Mutations in a minibinder against a DUF569 domain

The target was a DUF569 domain-containing protein from the NPAAA clade.

Target sequence: MEFFQKAKVVRLRSHHDKYMLADDDQENVFQDRNGCYRNAKWTVEIVENSNIIRLKSCYGKYLTASNMPFILRGTGKKVLQTLPTRLNSSVEWEPIREGVQVRLRTRYGQYLRGNGRVATLATPLPMMSHIEQQQLIGFYGMWIL

Starting minibinder sequence: MIRESRDDNDDIVLTIELGGGSSRPPDFPFEFVVPSSASDDELADAREAAEEFLRIVERNAAQ

The predicted pose of the binder on its target:
């Protein structure tokens, strides 16, 4: 049975006033200060009877938490847009309120973050490296390479 | 609460404000964007969607 929710178009703006954009290569995502482009617009799909959302780009691809390392020796995981044959937990996000801010958490406890142009996943403080923990103190859900 | 504004494209933007005594900006990572050409029904649908999303956020905060 199909979803009965209405189309909901959003922009994902961080507390640093950067927006998440779908790259026109239809694989990557990136951040930019200009949110008025078409590829800064994402369609929200709310999973019925749950607190989980999916985010679909203007290219029909979903914001995806990958297991791929963002850099060869870093701890961050790459965030992409993908269209899996069957929608699964890799394209599912939990909006989590932290004070007056909302973070997006994966089904595995990692948080969407951005720094500069890059979007990656970060783990909570108890599971993060010393360097990540210090940089997170200044920002919610962020990781600096 | 949900605040309505306009952006540089003259699109209608619905922003969810969570409130609080914090000195941090009360930003929500989502801005619901409605084209300026949208009908009254389409704007009402967008406000309902923003309210539904706020309910999800509030349920997740009750941990």
């Amino acid at each position: 049975m199909e979803f009965f929710q209405k189309a909901k178009v959003v922009r994902l703006r961080s507390h640093h006033d950067k927006y998440m954009l779908a790259d026109d290569d239809q694989e990557n995502v990136f951040q930019d200060r200009n949110g008025c482009y078409r590829n800064a617009k994402w369609t929200v799909e709310i999973v019925e009877n749950s607190n989980i959302i999916r985010l679909k780009s203007c290219y029909g691809k979903y914001l995806t938490a990958s297991n791929m390392p963002f850099i060869l020796r870093g701890t961050g995981k790459k965030v992409l847009q993908t269209l899996p044959t069957r929608l699964n937990s890799s394209v599912e996000w939990e909006p989590i309120r932290e004070g007056v801010q909302v973070r997006l958490r994966t089904r595995y406890g990692q948080y969407l973050r951005g720094n500069g142009r890059v979007a990656t996943l970060a783990t909570p403080l108890p599971m993060m490296s010393h360097i990540e923990q210090q940089q997170l103190i200044g920002f919610y859900g962020m990781w600096i390479l | 609460m949900i605040r309505e504004s306009r952006d540089d494209n003259d699109d209608i933007v619905l922003t969810i404000e969570l409130g609080g005594g914090s000195s941090r900006p009360p930003d929500f990572p989502f801005e619901f964007v409605v084209p300026s050409s949208a009908s009254d029904d389409e704007l009402a649908d967008a406000r309902e969607a923003a309210e539904e999303f706020l309910r999800i956020v509030e349920r997740n905060a009750a941990q």

All structures and outcomes were computed predictions, and none was checked by experiment.

The first candidate changed leucine 18 to proline in a binder loop and ranked lower than the starting design. Leu18 had rested against the target's Arg97 and Val100, with a backbone hydrogen bond to Arg97. The mutant could not be placed reliably, so contacts offered no explanation.

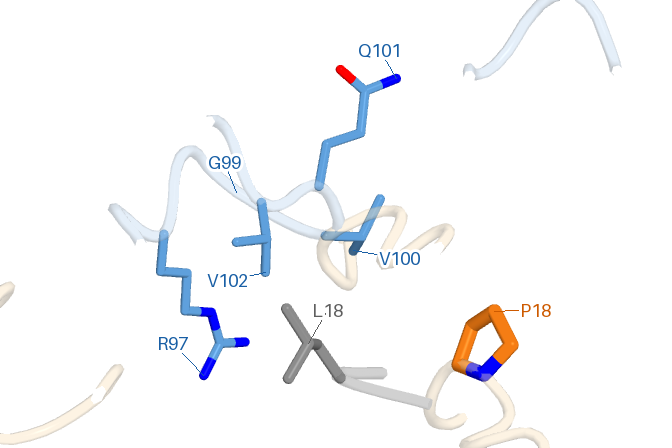
Leucine 18 to proline, laid onto the earlier pose near target Arg97 and Val100, with the old side chain gray, the new one orange and target residues blue. The close-ups each come from a single predicted structure, whose polar contacts are dashed; a bond that most other predictions lack is treated as absent in the text.

Changing phenylalanine 53 to isoleucine in the binder's helix left the ranking essentially unchanged. The ring had touched the target's Ile53 and Pro95, whereas isoleucine reached target Ile46, which the binder's Ile56 no longer met. One hydrophobic contact may have substituted for another. The starting sequence remained the working design.

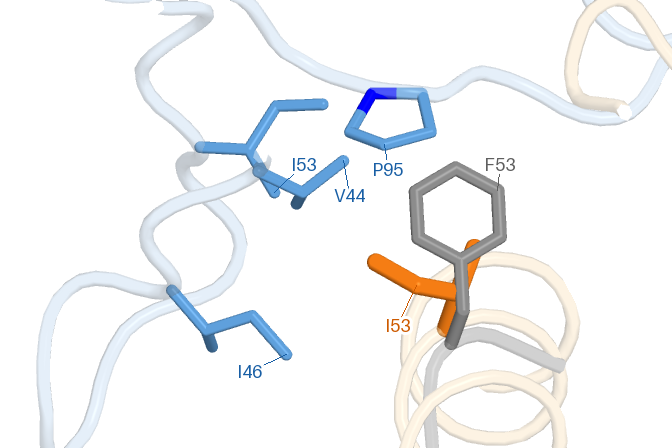
Phenylalanine 53 to isoleucine, with target Val44, Ile46, Ile53 and Pro95.

Phenylalanine 28 to leucine was predicted to impair binding. Phe28, in the binder's third strand, had leaned on target Val102. The smaller leucine may have covered that surface less well, but no dependable arrangement of the complex emerged to show it.

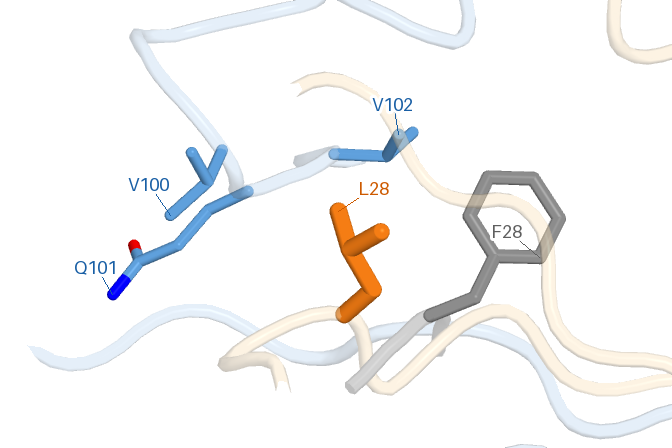
Phenylalanine 28 to leucine, with target Val100, Gln101 and Val102.

A candidate combining phenylalanine 30 to glutamate with valine 33 to phenylalanine, both in that strand, ranked lower. Phe30 had sat among the target's Val10, Leu12, Ile53, Leu55 and Leu104, while Val33 paired its backbone with target Val9 and touched Arg11. The mutant's placement was uncertain. A charge in such an oily patch was a plausible cost, although the two mutations were not separated.

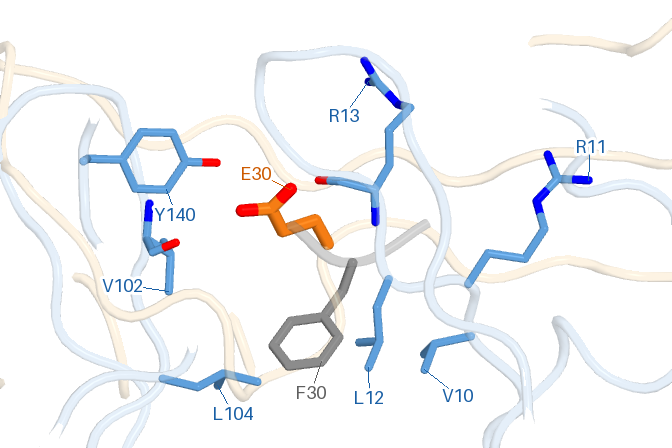
Phenylalanine 30 to glutamate, laid onto the earlier pose, with target Val10, Leu12 and Leu104.

Valine 57 to alanine, in the helix, was predicted to improve binding greatly. Valine had contacted the target's Arg97 and Val102. Alanine kept both, added Pro95 and Ile96, and formed a backbone-to-backbone hydrogen bond with Arg97, while the binder's Phe53 gained target Val102. The smaller side chain probably let the helix settle closer to this target strand. This candidate became the working design.

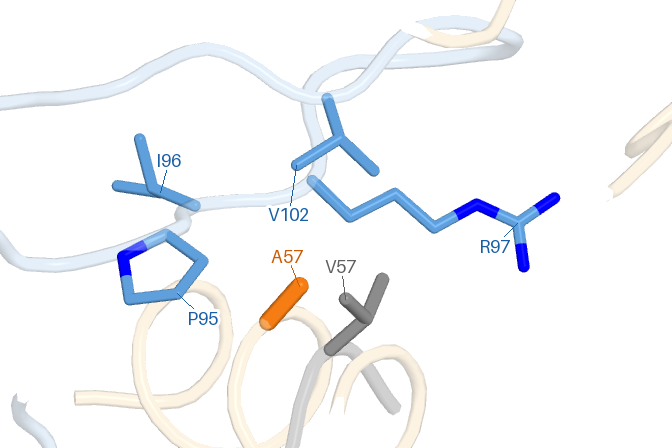
Valine 57 to alanine, with target Pro95, Ile96, Arg97 and Val102.

With proline 29 to threonine in the third strand, the design ranked higher. Threonine preserved the backbone pairing with target Arg13 and also lay against that residue. The binder's Asp27 gained a backbone hydrogen bond to target Gln101, and its Phe30 traded target Ile53 and Leu55 for Val102. Threonine's preference for extended strands may have helped. The mutation was carried forward.

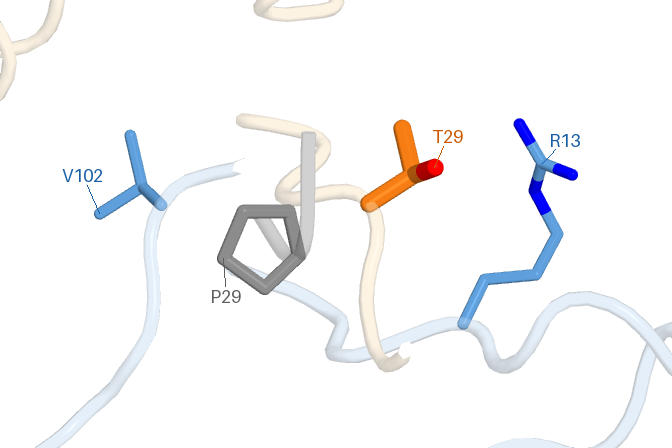
Proline 29 to threonine, with target Arg13 and Val102.

Leucine 18 to glutamine ranked below the working design. Leucine had by then been covering the target's Arg97, Val100 and Gln101, whereas glutamine made only a backbone hydrogen bond to Arg97. The binder's Pro26 and Asp27 also lost their hold on Gln101. A polar side chain seemed a poorer cover for this surface, and leucine stayed.

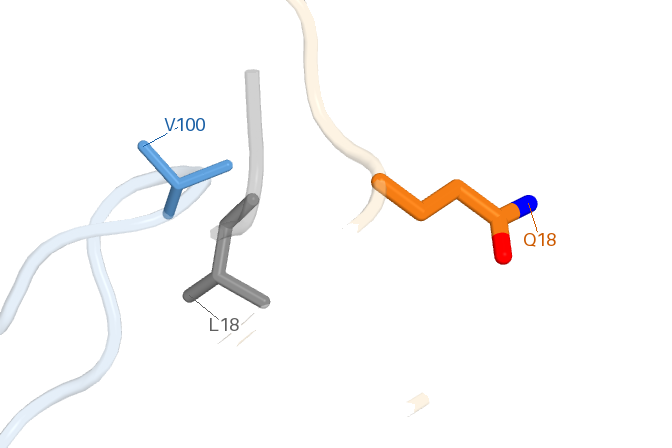
Leucine 18 to glutamine near target Val100, with the old binder laid onto the new pose.

A large drop in rank followed alanine 49 to asparagine in the helix. Both residues touched target Lys8, but the binder's Phe53 lost contact with the target's Ile53. Asparagine is bulkier and less suited to helices than alanine, which may have disturbed the fit, though the small contact changes hardly explained so large a loss.

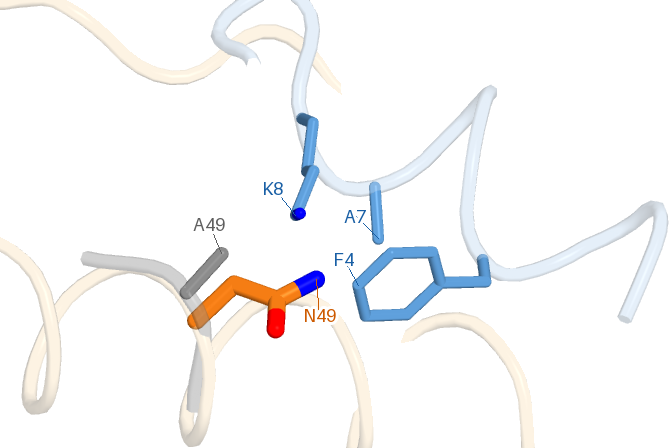
Alanine 49 to asparagine, with target Phe4, Ala7 and Lys8.

Glutamate 31 to aspartate was predicted to impair binding severely. From the third strand, Glu31 had paired its backbone with target Arg11 and formed salt bridges with Arg11 and Arg13. The mutant had no trustworthy placement. Aspartate keeps the charge but is shorter and less favorable in strands, so reach or backbone preference probably mattered.

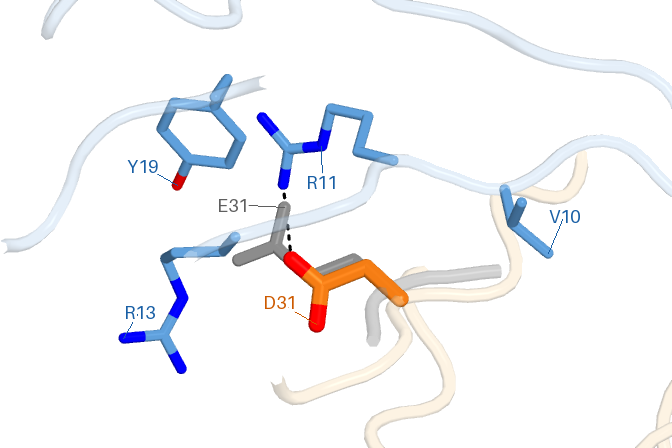
Glutamate 31 to aspartate, with target Arg11, Arg13 and Tyr19.

The next candidate paired leucine 18 to proline with aspartate 45 to glutamate and was predicted to improve binding. In the helix, Asp45 had only grazed target Lys8, and the longer glutamate formed a salt bridge with it. Pro18 kept leucine's contacts with the target's Arg97, Val100 and Gln101, and both it and the binder's Gly19 gained backbone hydrogen bonds to Arg97. Proline alone had ranked lower in the starting design, but the background had since changed, so neither mutation could be credited individually. Both entered the working design.

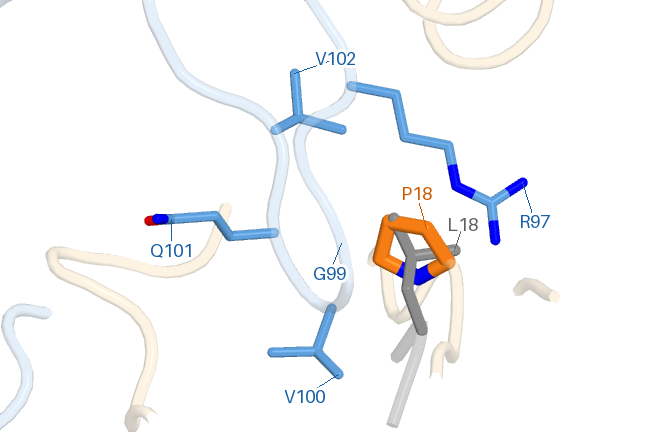
Leucine 18 to proline, with target Arg97, Val100 and Gln101.

Aspartate 27 to alanine, in the loop before the third strand, ranked far lower. Asp27 had formed a salt bridge with target Arg103 and backbone hydrogen bonds with His15 and Gln101. Alanine merely touched Gln101 and Arg103, and the binder's Pro18 came away from target Arg97 and Gln101. The aspartate appeared to anchor the wider loop.

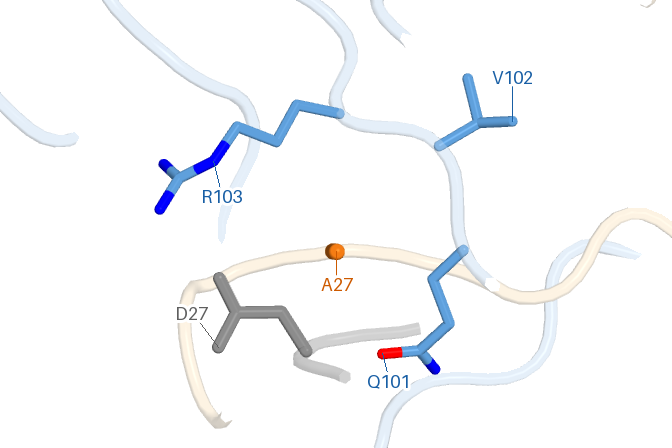
Aspartate 27 to alanine, with target Gln101, Val102 and Arg103.

Combining aspartate 27 to alanine with alanine 49 to asparagine also ranked far below the working design. The binder shifted on the target. Its Ala27 met only target Gln101, its Pro18 again left Arg97, and its Asn49 still touched Lys8. Each mutation had fared badly alone, so both may have contributed.

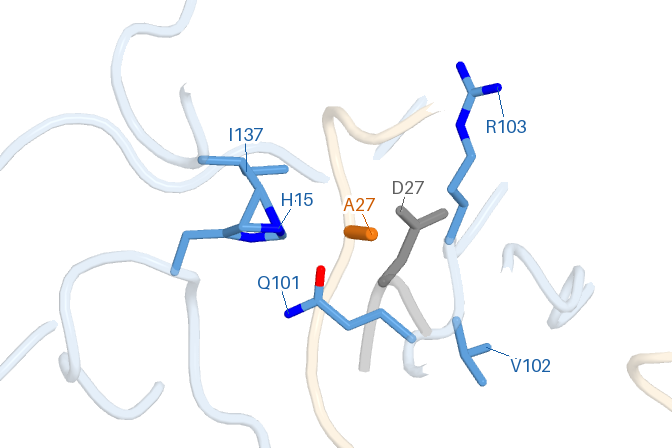
Aspartate 27 to alanine in the double mutant, with target His15, Gln101 and Arg103.

Aspartate 27 to serine, together with glutamate 58 to aspartate in the helix, was predicted to impair binding substantially. Serine hydrogen-bonded to target Gln101 but could not replace the salt bridge with Arg103, while Asp58 retained glutamate's salt bridge with target Arg97. The binder moved and its Pro18 lost contacts. The resemblance to the alanine mutant pointed to the missing charge at position 27, although the serine was not tested alone.

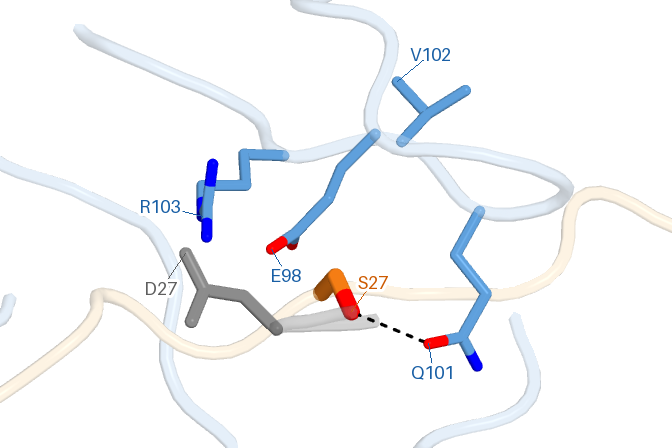
Aspartate 27 to serine, with target Gln101, Val102 and Arg103.

The ranking fell sharply with phenylalanine 30 to lysine plus glutamate 58 to methionine. Phe30 had been nestled against the target's Leu12, Val102 and Leu104, and Glu58 had paired with target Arg97. No reliable complex was predicted. Either charge of a residue at position 30 had now accompanied a loss, as expected for a hydrophobic site, but here the removal of Glu58's charge could also have mattered.

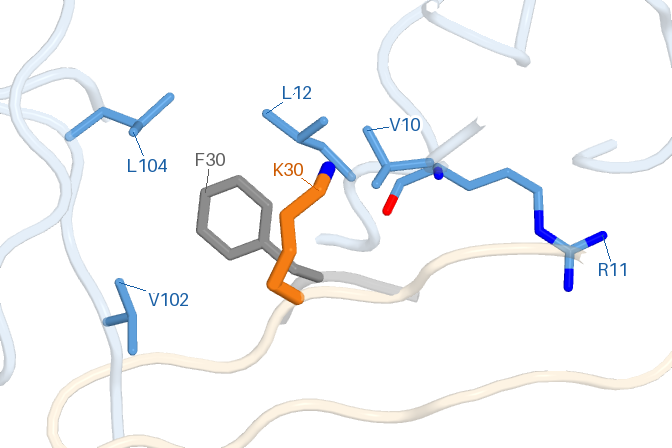
Phenylalanine 30 to lysine, laid onto the earlier pose, with target Leu12, Val102 and Leu104.

Alanine 49 to asparagine, made alone in the current working design, ranked far lower. Contact with target Lys8 persisted, but the binder's Phe28 left target Leu104 and Trp143 for Ser14 and Arg113, and its Gly19 lost the hydrogen bond to Arg97. A poor local fit may have spread across the interface, though the contacts did not show how.

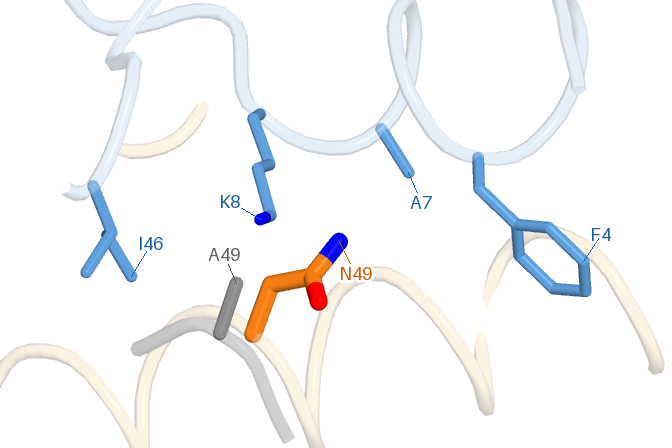
Alanine 49 to asparagine, with target Phe4, Ala7, Lys8 and Ile46.

Glutamate 17 to isoleucine with glutamate 52 to arginine was predicted to impair binding. Position 17, in the second strand, made no consistent target contact with either residue, and helix position 52 touched target Ile46 with both. The binder's Phe28 again left target Leu104 and Trp143. Losing acidic residues could be unfavorable against a surface rich in arginine and lysine, but the direct contacts did not account for the result.

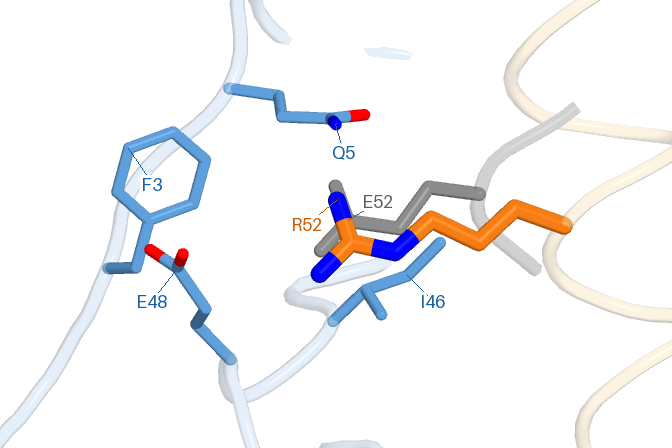
Glutamate 52 to arginine, with target Phe3, Gln5, Ile46 and Glu48.

Phenylalanine 53 to leucine ranked much lower. Leucine kept the target's Ile53 and Pro95 but missed Val102, and the binder's Asp27 lost its backbone pairing with target His15. Isoleucine had been tolerated here before the ring gained Val102, so the need for phenylalanine may have arisen with the helix's closer fit, or the two smaller side chains may simply have fitted differently.

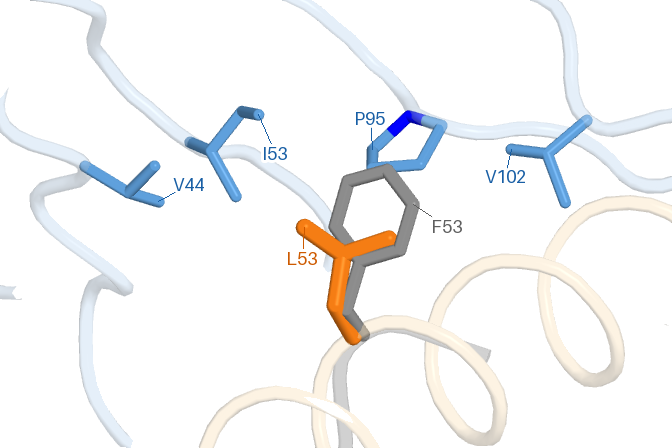
Phenylalanine 53 to leucine, with target Ile53, Pro95 and Val102.

For phenylalanine 32 to valine in the third strand, the predicted impairment of binding was large. The ring had lain against the target's Lys8 and Val10, whereas valine only brushed them and Val9. The binder's Glu45 lost its salt bridge with Lys8, and its Glu52 left target Ile46. Valine was probably too small to fill the space and support the neighboring helix contacts.

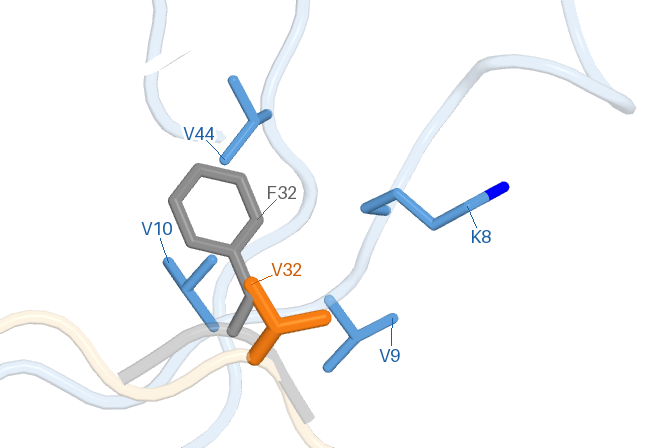
Phenylalanine 32 to valine, with target Lys8, Val9, Val10 and Val44.

The best design overall carried leucine 18 to proline, proline 29 to threonine, aspartate 45 to glutamate and valine 57 to alanine. It ranked far above the start, and its interface was predicted with confidence.

Final minibinder sequence: MIRESRDDNDDIVLTIEPGGGSSRPPDFTFEFVVPSSASDDELAEAREAAEEFLRIAERNAAQ

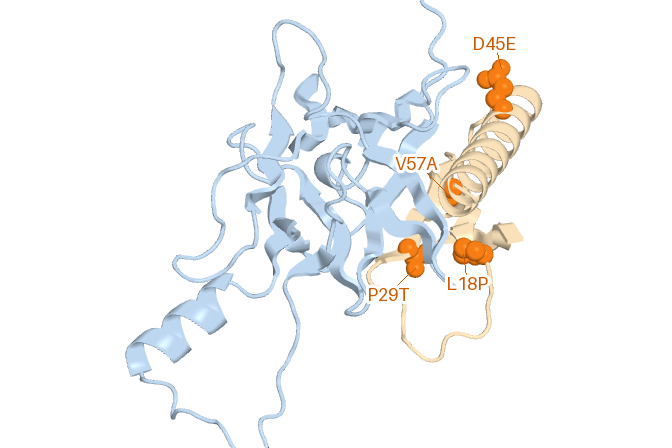
The final complex, with the target pale blue, the binder pale orange and the side chains that differ from the start as orange spheres.

For this target, the predictions favored a binder strand whose positions 29, 31 and 33 paired by backbone with target Arg13, Arg11 and Val9, with threonine preferred to proline at 29. They favored large aromatic side chains along that strand: Phe28 against target Leu12, Leu104, Leu112 and Trp143, Phe30 against Leu12, Val102 and Leu104, and Phe32 against Lys8 and Val10. In the helix they favored Phe53 over target Ile53, Pro95 and Val102, flanked by small alanines at 49, facing target Lys8, and at 57, facing Pro95 to Arg97.

Acidic binder residues suited the target's basic ones. The evidence was clearest for Asp27 with target Arg103 and for full-length Glu31 with Arg11 and Arg13. Glu45, reaching target Lys8, and Pro18, covering target Arg97 and Val100, were supported only as a pair. The predictions argued against shrinking the phenylalanines, enlarging the helix alanines, neutralizing Asp27, shortening Glu31 or placing glutamine at 18, and, less directly, against a charge at position 30.